# Designing an antibody Fv against 5-carboxymethyl-2-hydroxymuconate isomerase

An arginine in a glycine-rich stretch, just past the end of a helix, is the landmark of this site on 5-carboxymethyl-2-hydroxymuconate isomerase from Streptomycetaceae. Every structure and effect described here comes from computational prediction, not measurement.

Target sequence: MPHLTVEYSANTAGSFDPRSLAEDLHQAVVTIAGGRAGGCKTRFVRQDEVYIADGSPHYAMVHLEIALLSGRTAETKRALSAAAIDLLRRHVAPMPRFEVQCSVDIRDLDGDAYARHDEPRTEQ

Starting Fv: VH: EVQLVQSGAEVKKPGASVKVSCKASGYTLTKYAQHWVRQAPGQGLEWIGYIFLKLHLKTYRRKFQGRVTMTADTSTSTVYMELSSLRSEDTAVYYCARAKSSFSNRSGFAYWGQGTLVTVSS VL: DVQVTQSPSSLSASVGDRVTITCRSSQSFEQYDDGDDLSWYLHKPGKAPQLLIYEASTRASGVPDRFSGSGSGTDFTLTISSLQPEDFATYYCQQSDGAPYTFGQGTKVEIK

Backbone model:
Amino acid sequence: MPHLTVEYSANTAGSFDPRSLAEDLHQAVVTIAGGRAGGCKTRFVRQDEVYIADGSPHYAMVHLEIALLSGRTAETKRALSAAAIDLLRRHVAPMPRFEVQCSVDIRDLDGDAYARHDEPRTEQ
Amino acid sequence: EVQLVQSGAEVKKPGASVKVSCKASGYTLTKYAQHWVRQAPGQGLEWIGYIFLKLHLKTYRRKFQGRVTMTADTSTSTVYMELSSLRSEDTAVYYCARAKSSFSNRSGFAYWGQGTLVTVSS
Amino acid sequence: DVQVTQSPSSLSASVGDRVTITCRSSQSFEQYDDGDDLSWYLHKPGKAPQLLIYEASTRASGVPDRFSGSGSGTDFTLTISSLQPEDFATYYCQQSDGAPYTFGQGTKVEIK
């Protein structure tokens, strides 16, 4: 069930391959923190209008939120955020005319309020 | 077919180091975590840690921190586990292992090396 | 660290007996929404461990259907419905909800 959101400024579009990044992120989540492999979902959200710091056009951003059901230790979450930020650094191609600010946040979901339903595939 | 072939038995003195190899075939080494597990005589199975090359991850059980180092050579599809400052209680059979699926790399070790006996004696 | 404790530590049984081994986790897997990352292994001296069950209840390829796994939360069970001569071995559970991926202490199943 892990939910991942990669929010990025439009000037970073094309600097990474979303499919390749999502594959690596899902493996990192499952390997480090657990979670149902088939339930990992990553969405990519392009932001066409951003204001970073003093608003200079050379700033760019990539922000990843990983939402997990609560119960992991602080050590596990730190390991996950460290691995995830390293993946962002490796996937985002160098952009020497920009200062690209990458960040990762691990969020706990309230298990008492979380609901899901999977509709099974019935045709090949 | 997936195979894990380990280096041969070793006899070491206390305080020395040992480096056990595990050559992988039948899969792309970098896509899976490579786990190490040991069993001392008369004892149960003990997980040591893993190396996951694609993700640049290494995780070691706390009791081995500072004594264990895991490395790999992708050109030969081989992973290594080095254990330093050996003690008599490190006498064990050491296994490399891999999960069934690259997507769920942490559990369900379906593939195992044949084991490497490391004997530490004075 | 999540600890798993097996019960019993050993047992004696005859061919054809139903054998039940339990594995108790110090922390509920339900806390992680998918805390069924529990595996069972068979281990004989001089051989590598053999995976029997993963994800608490999924039988590994080639494992006979007399082996079954069940449970959730903190309590997990391996059942051998009709013990065969080749089943005399030591059995281990392993949790992999979080590192370190700890094994139970083992359950030795001996011929009566």

Numbering is sequential along each chain. The arginine is target R36, and light-chain CDR-L1 starts out against it, while heavy-chain CDR-H2 and CDR-H3 cover the helix carrying target Q27 and T31. Each step mutates the parent, meaning the best design so far, and only an improvement replaces it.

## CDR-L1 and the edge of CDR-H2

Step 1 combines heavy-chain H56Q with light-chain D34Y, and the modelled interaction gets weaker. The glutamine still rests on target R90 but lacks the histidine's hydrogen bond to it. The tyrosine lies against target R36 without the aspartate's hydrogen bonds to the backbone of G35 and R36. Either loss could matter, and this step cannot separate them.

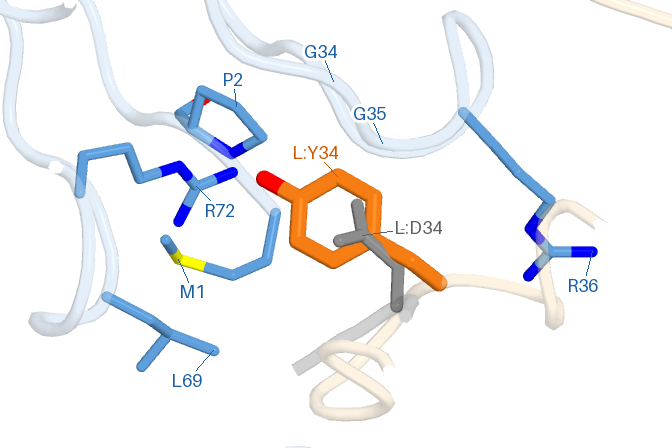
Light-chain D34Y near target G35 and R36, with the old side chain gray, the new one orange and target residues blue. Here and below, any dashes link polar atoms that lie close in one sampled model; a bond that most other predictions lack is treated as absent in the text.

Step 2, light-chain D33Y, is predicted to weaken binding. The aspartate touches target M1 and forms a salt bridge with R116, whereas the tyrosine finds no lasting partner. Neighboring contacts shift too, so the loop may have trouble accommodating a bulky ring.

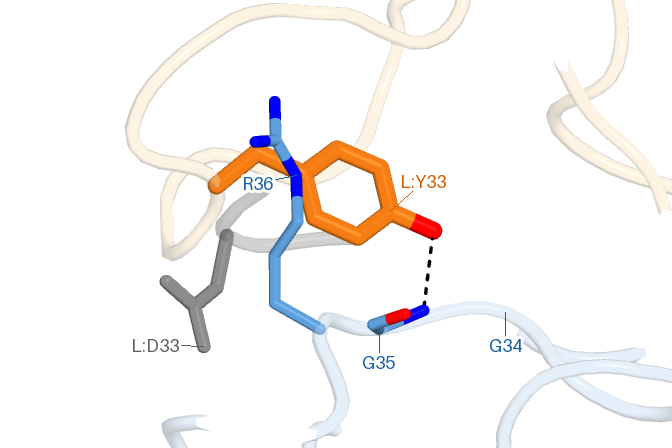
Light-chain D33Y near target G34, G35 and R36, with the old binder laid onto the new pose.

## CDR-H3 and the helix

With heavy-chain S104E in step 3, the modelled interaction gets stronger, and this design becomes the parent. The serine only grazes target V30. The longer glutamate lies along target R36 and hydrogen-bonds to the backbone of A37, while light-chain E55 gains a salt bridge to R36. A carboxylate plausibly suits this spot, where a backbone amide sits near a positive charge.

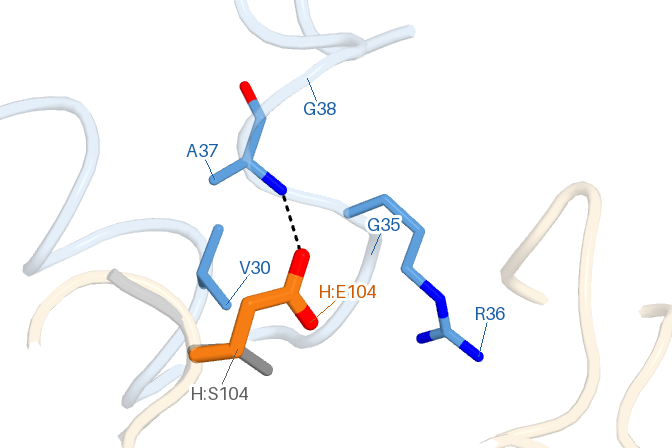
Heavy-chain S104E with target V30, R36 and A37.

Heavy-chain F103L, step 4, weakens the modelled interaction. The phenylalanine spans target E23, H26, Q27 and A37, but leucine keeps only Q27. Being hydrophobic is apparently not enough without the ring's broad face.

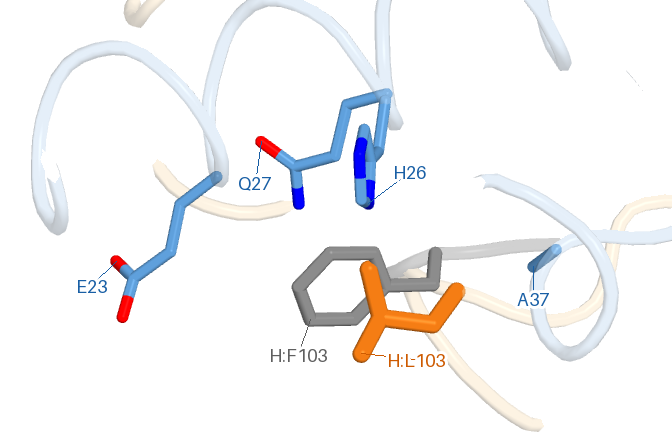
Heavy-chain F103L with target E23, H26, Q27 and A37.

Step 5 makes heavy-chain K54H in CDR-H2 and is predicted to weaken binding. The lysine forms salt bridges with target E23 and D24 and a hydrogen bond with Q27. Histidine hydrogen-bonds to target D24 and, through its backbone, to R90, but the salt bridges disappear. A shorter, mostly neutral side chain is probably a poorer match for this acidic patch.

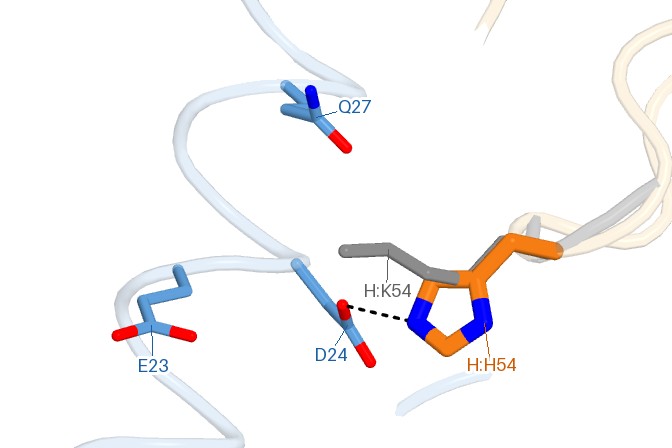
Heavy-chain K54H beside target E23, D24 and Q27.

## The helix end and the R36 loop

In step 6, light-chain Y101D in CDR-L3 is predicted to strengthen binding, and it is carried forward. The tyrosine hydrogen-bonds to the backbone of target T31, while the aspartate makes no consistent contact. Elsewhere, heavy-chain S102 gains a hydrogen bond to target Q27 and light-chain D34 gains contacts with R36, although heavy-chain E104 stops resting on that arginine. The effect may be indirect, as the contacts offer no clear explanation.

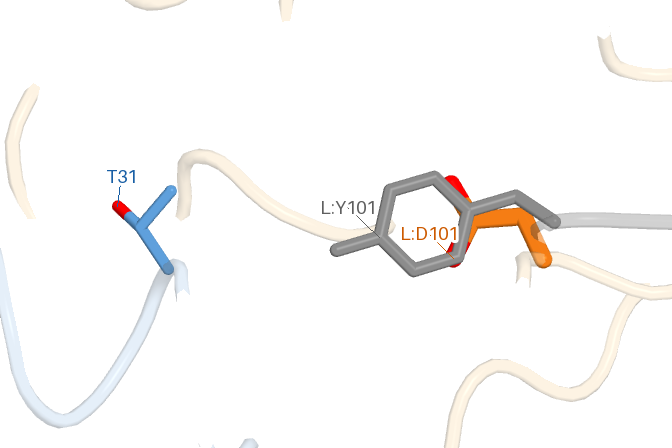
Light-chain Y101D beside target T31.

Step 7 pairs heavy-chain R106W with light-chain D37N. The modelled interaction gets stronger, and both join the parent. Where the arginine leans on target T31 and G34, the tryptophan covers V30 and T31 and hydrogen-bonds to their backbone. The asparagine bonds to the backbone of target G35, where the aspartate had no stable contact. Heavy-chain E104 also settles against target R36 and A37. Indole and amide groups can both donate to backbone carbonyls, so either mutation could be contributing.

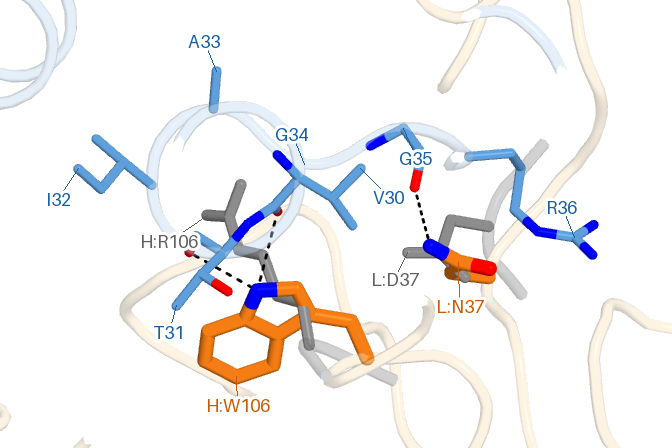
Heavy-chain R106W and light-chain D37N along target V30 through R36.

Light-chain N37Q, step 8, leaves predicted binding about the same, so the parent keeps asparagine. The longer amide gives up the bond to target G35 and merely brushes R36, and heavy-chain W106 loses its hold on target V30. These particular contacts seem dispensable.

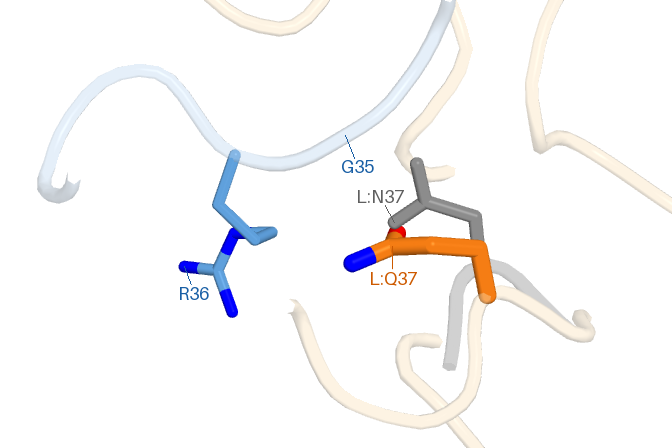
Light-chain N37Q near target G35 and R36.

Step 9 is the reversion heavy-chain E104S, and the modelled interaction gets weaker. In this parent, the glutamate lies against target R36 and A37, forming a salt bridge with the first and a hydrogen bond to the backbone of the second. Serine trades all that for a glancing contact with target V30, which supports the reading of step 3.

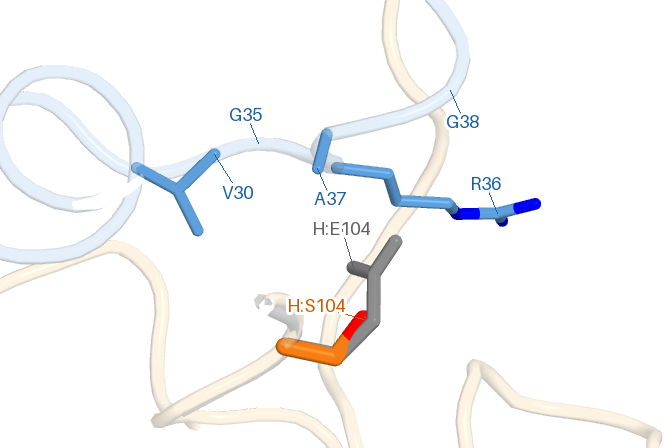
Heavy-chain E104S with target V30, R36 and A37.

## The helix face and its flanks

Heavy-chain H56W in step 10 is predicted to weaken binding. Both rings rest on target R90, but with tryptophan the backbone of heavy-chain K54 no longer bonds to that residue. Heavy-chain W106 also loses packing against target V30, and light-chain N37 its bond to G35. The larger ring may nudge the Fv out of position.

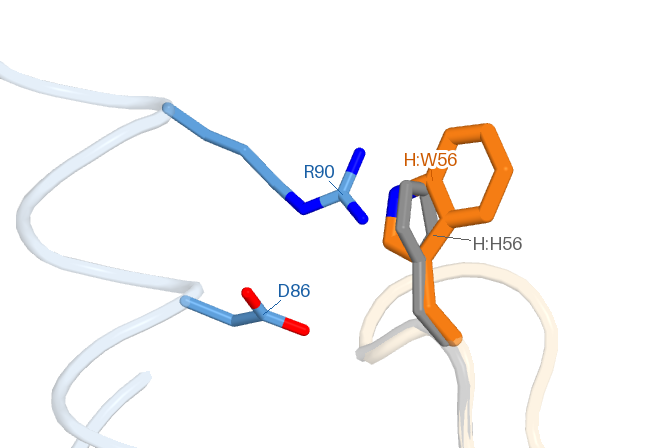
Heavy-chain H56W near target D86 and R90.

Step 11 introduces heavy-chain S102Y, and the modelled interaction gets much weaker. The serine hydrogen-bonds to target Q27. Tyrosine holds Q27 through its backbone and reaches out to bond with E23. However, heavy-chain F103, E104 and W106 lose packing against target H26, A37 and V30, respectively. The extra bulk seems to unseat much of CDR-H3.

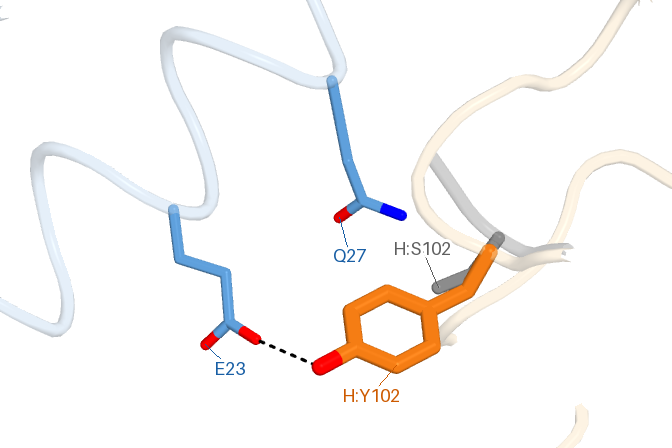
Heavy-chain S102Y with target E23 and Q27.

Together, heavy-chain W106Y and light-chain D33S are predicted to weaken binding in step 12. The tyrosine only skims target V30, losing the tryptophan's packing and backbone bonds at V30 and T31. The serine gives up the aspartate's contact with target L69 and salt bridge with R116, and hardly reaches G35. Heavy-chain F103 and E104 lose contacts as well. This step alone cannot assign the cost to either mutation.

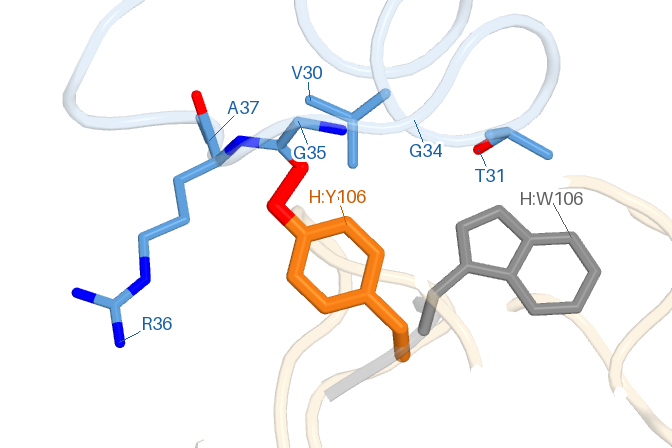
Heavy-chain W106Y near target V30, T31 and G34 through A37.

After heavy-chain F103N in step 13, the modelled interaction is far weaker. Of the ring's partners, target E23, H26, Q27 and A37, asparagine retains only A37. Heavy-chain S102 also loses its bond to target Q27. A small polar group presumably replaces the ring's surface even less well than leucine does.

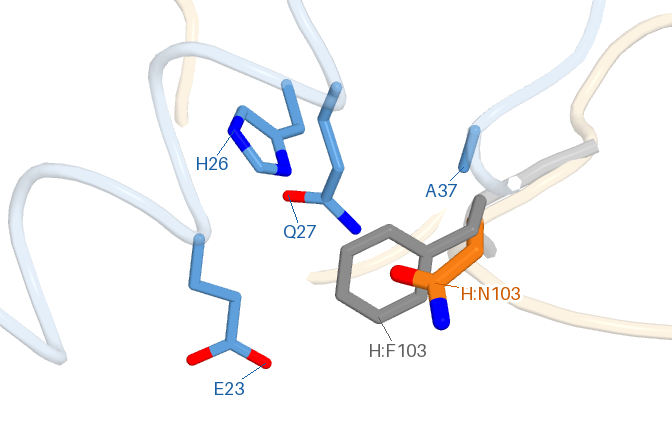
Heavy-chain F103N with target E23, H26, Q27 and A37.

Step 14 makes light-chain D33S alone, and predicted binding is essentially unchanged, so the parent stays. Serine drops target L69 and the R116 salt bridge but rests on G35, while the backbone of light-chain Y32 gains a bond to target R72. The salt bridge therefore looks optional. That points to heavy-chain W106Y as the likely cost in step 12, and to bulk more than lost charge in step 2.

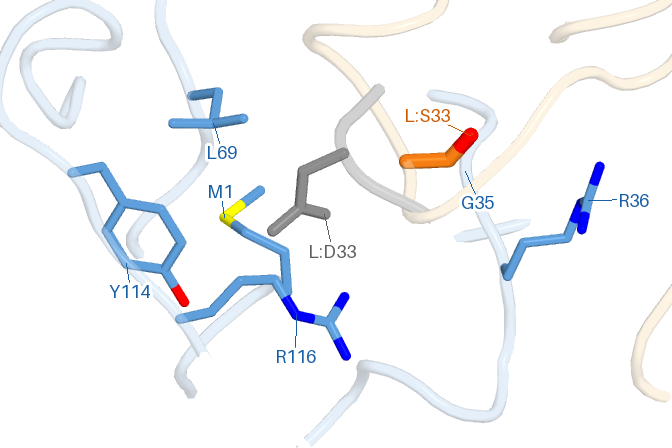
Light-chain D33S with target G35, L69 and R116.

Heavy-chain L55D, step 15, is predicted to weaken binding sharply. Leucine nestles among target D24, Q27, A28 and L87, whereas aspartate touches only A83. Heavy-chain K54 loses its salt bridge to target E23, and heavy-chain H56 and S102 lose contacts with R90 and Q27. A negative charge is probably unwelcome in a partly hydrophobic niche beside target D24.

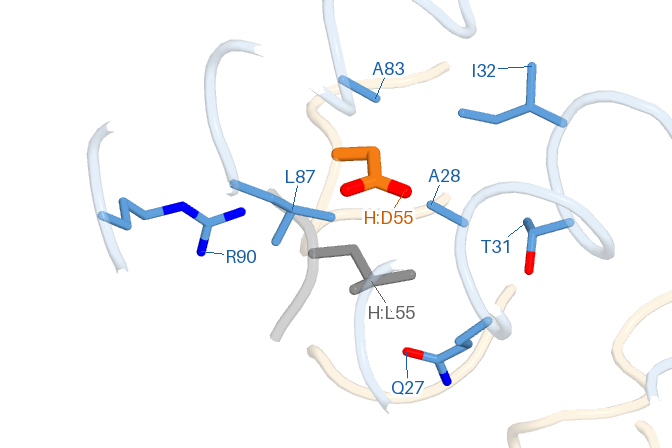
Heavy-chain L55D among target Q27, A28, A83 and L87.

In step 16, heavy-chain F103Y makes the modelled interaction weaker. The ring keeps target H26, Q27 and A37 but loses E23. Heavy-chain K54 also loses its salt bridge to E23, and heavy-chain W106 slips off target V30. Even an added hydroxyl appears to disturb the fit.

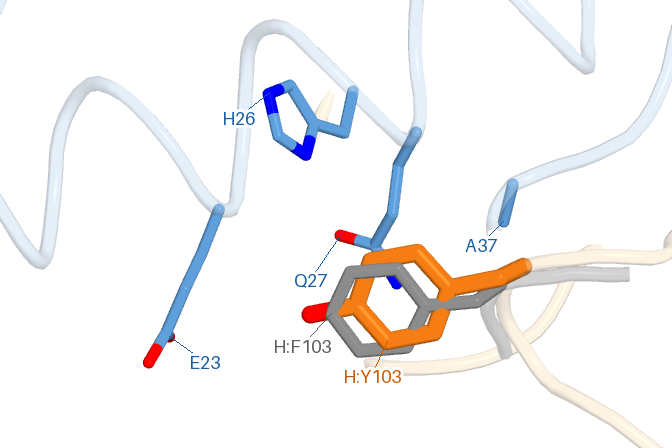
Heavy-chain F103Y with target E23, H26, Q27 and A37.

## The whole interface

The best design is the one from step 7, carrying heavy-chain S104E and R106W with light-chain D37N and Y101D. Its modelled interaction is far stronger than the starting design's, and its interface is predicted with confidence.

Final Fv: VH: EVQLVQSGAEVKKPGASVKVSCKASGYTLTKYAQHWVRQAPGQGLEWIGYIFLKLHLKTYRRKFQGRVTMTADTSTSTVYMELSSLRSEDTAVYYCARAKSSFENWSGFAYWGQGTLVTVSS VL: DVQVTQSPSSLSASVGDRVTITCRSSQSFEQYDDGDNLSWYLHKPGKAPQLLIYEASTRASGVPDRFSGSGSGTDFTLTISSLQPEDFATYYCQQSDGAPDTFGQGTKVEIK

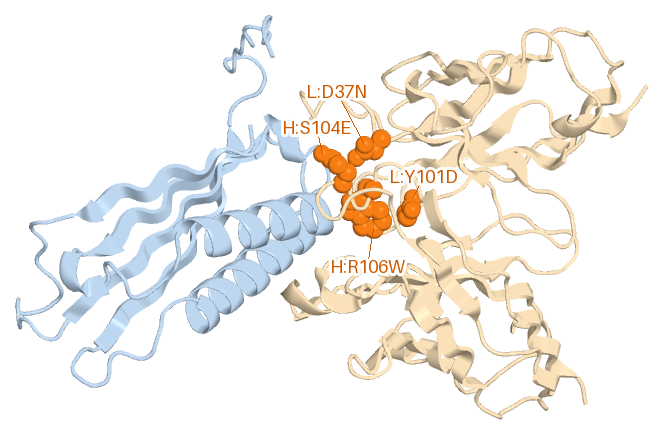
The final complex, with the target pale blue, the binder pale orange and side chains that differ from the start as orange spheres.

Along the target helix, the predictions favor a heavy chain with positive K54 facing target E23 and D24, hydrophobic L55 against A28 and L87, small S102 beside Q27, and F103 spread across H26 and Q27. At the helix end, they favor heavy-chain W106 over target V30 and T31, and acidic heavy-chain E104 at target R36 and A37.

The light chain looks more forgiving. Aspartate or serine serves at position 33 and either amide at 37, while aspartate is preferred to tyrosine at 101 for unclear reasons.

The predictions argue against extra bulk at heavy-chain 56 or light-chain 33, and against every replacement tried for heavy-chain F103. Above all, they disfavor an acid at heavy-chain 55, a large ring at heavy-chain 102 and a small polar side chain at heavy-chain 103.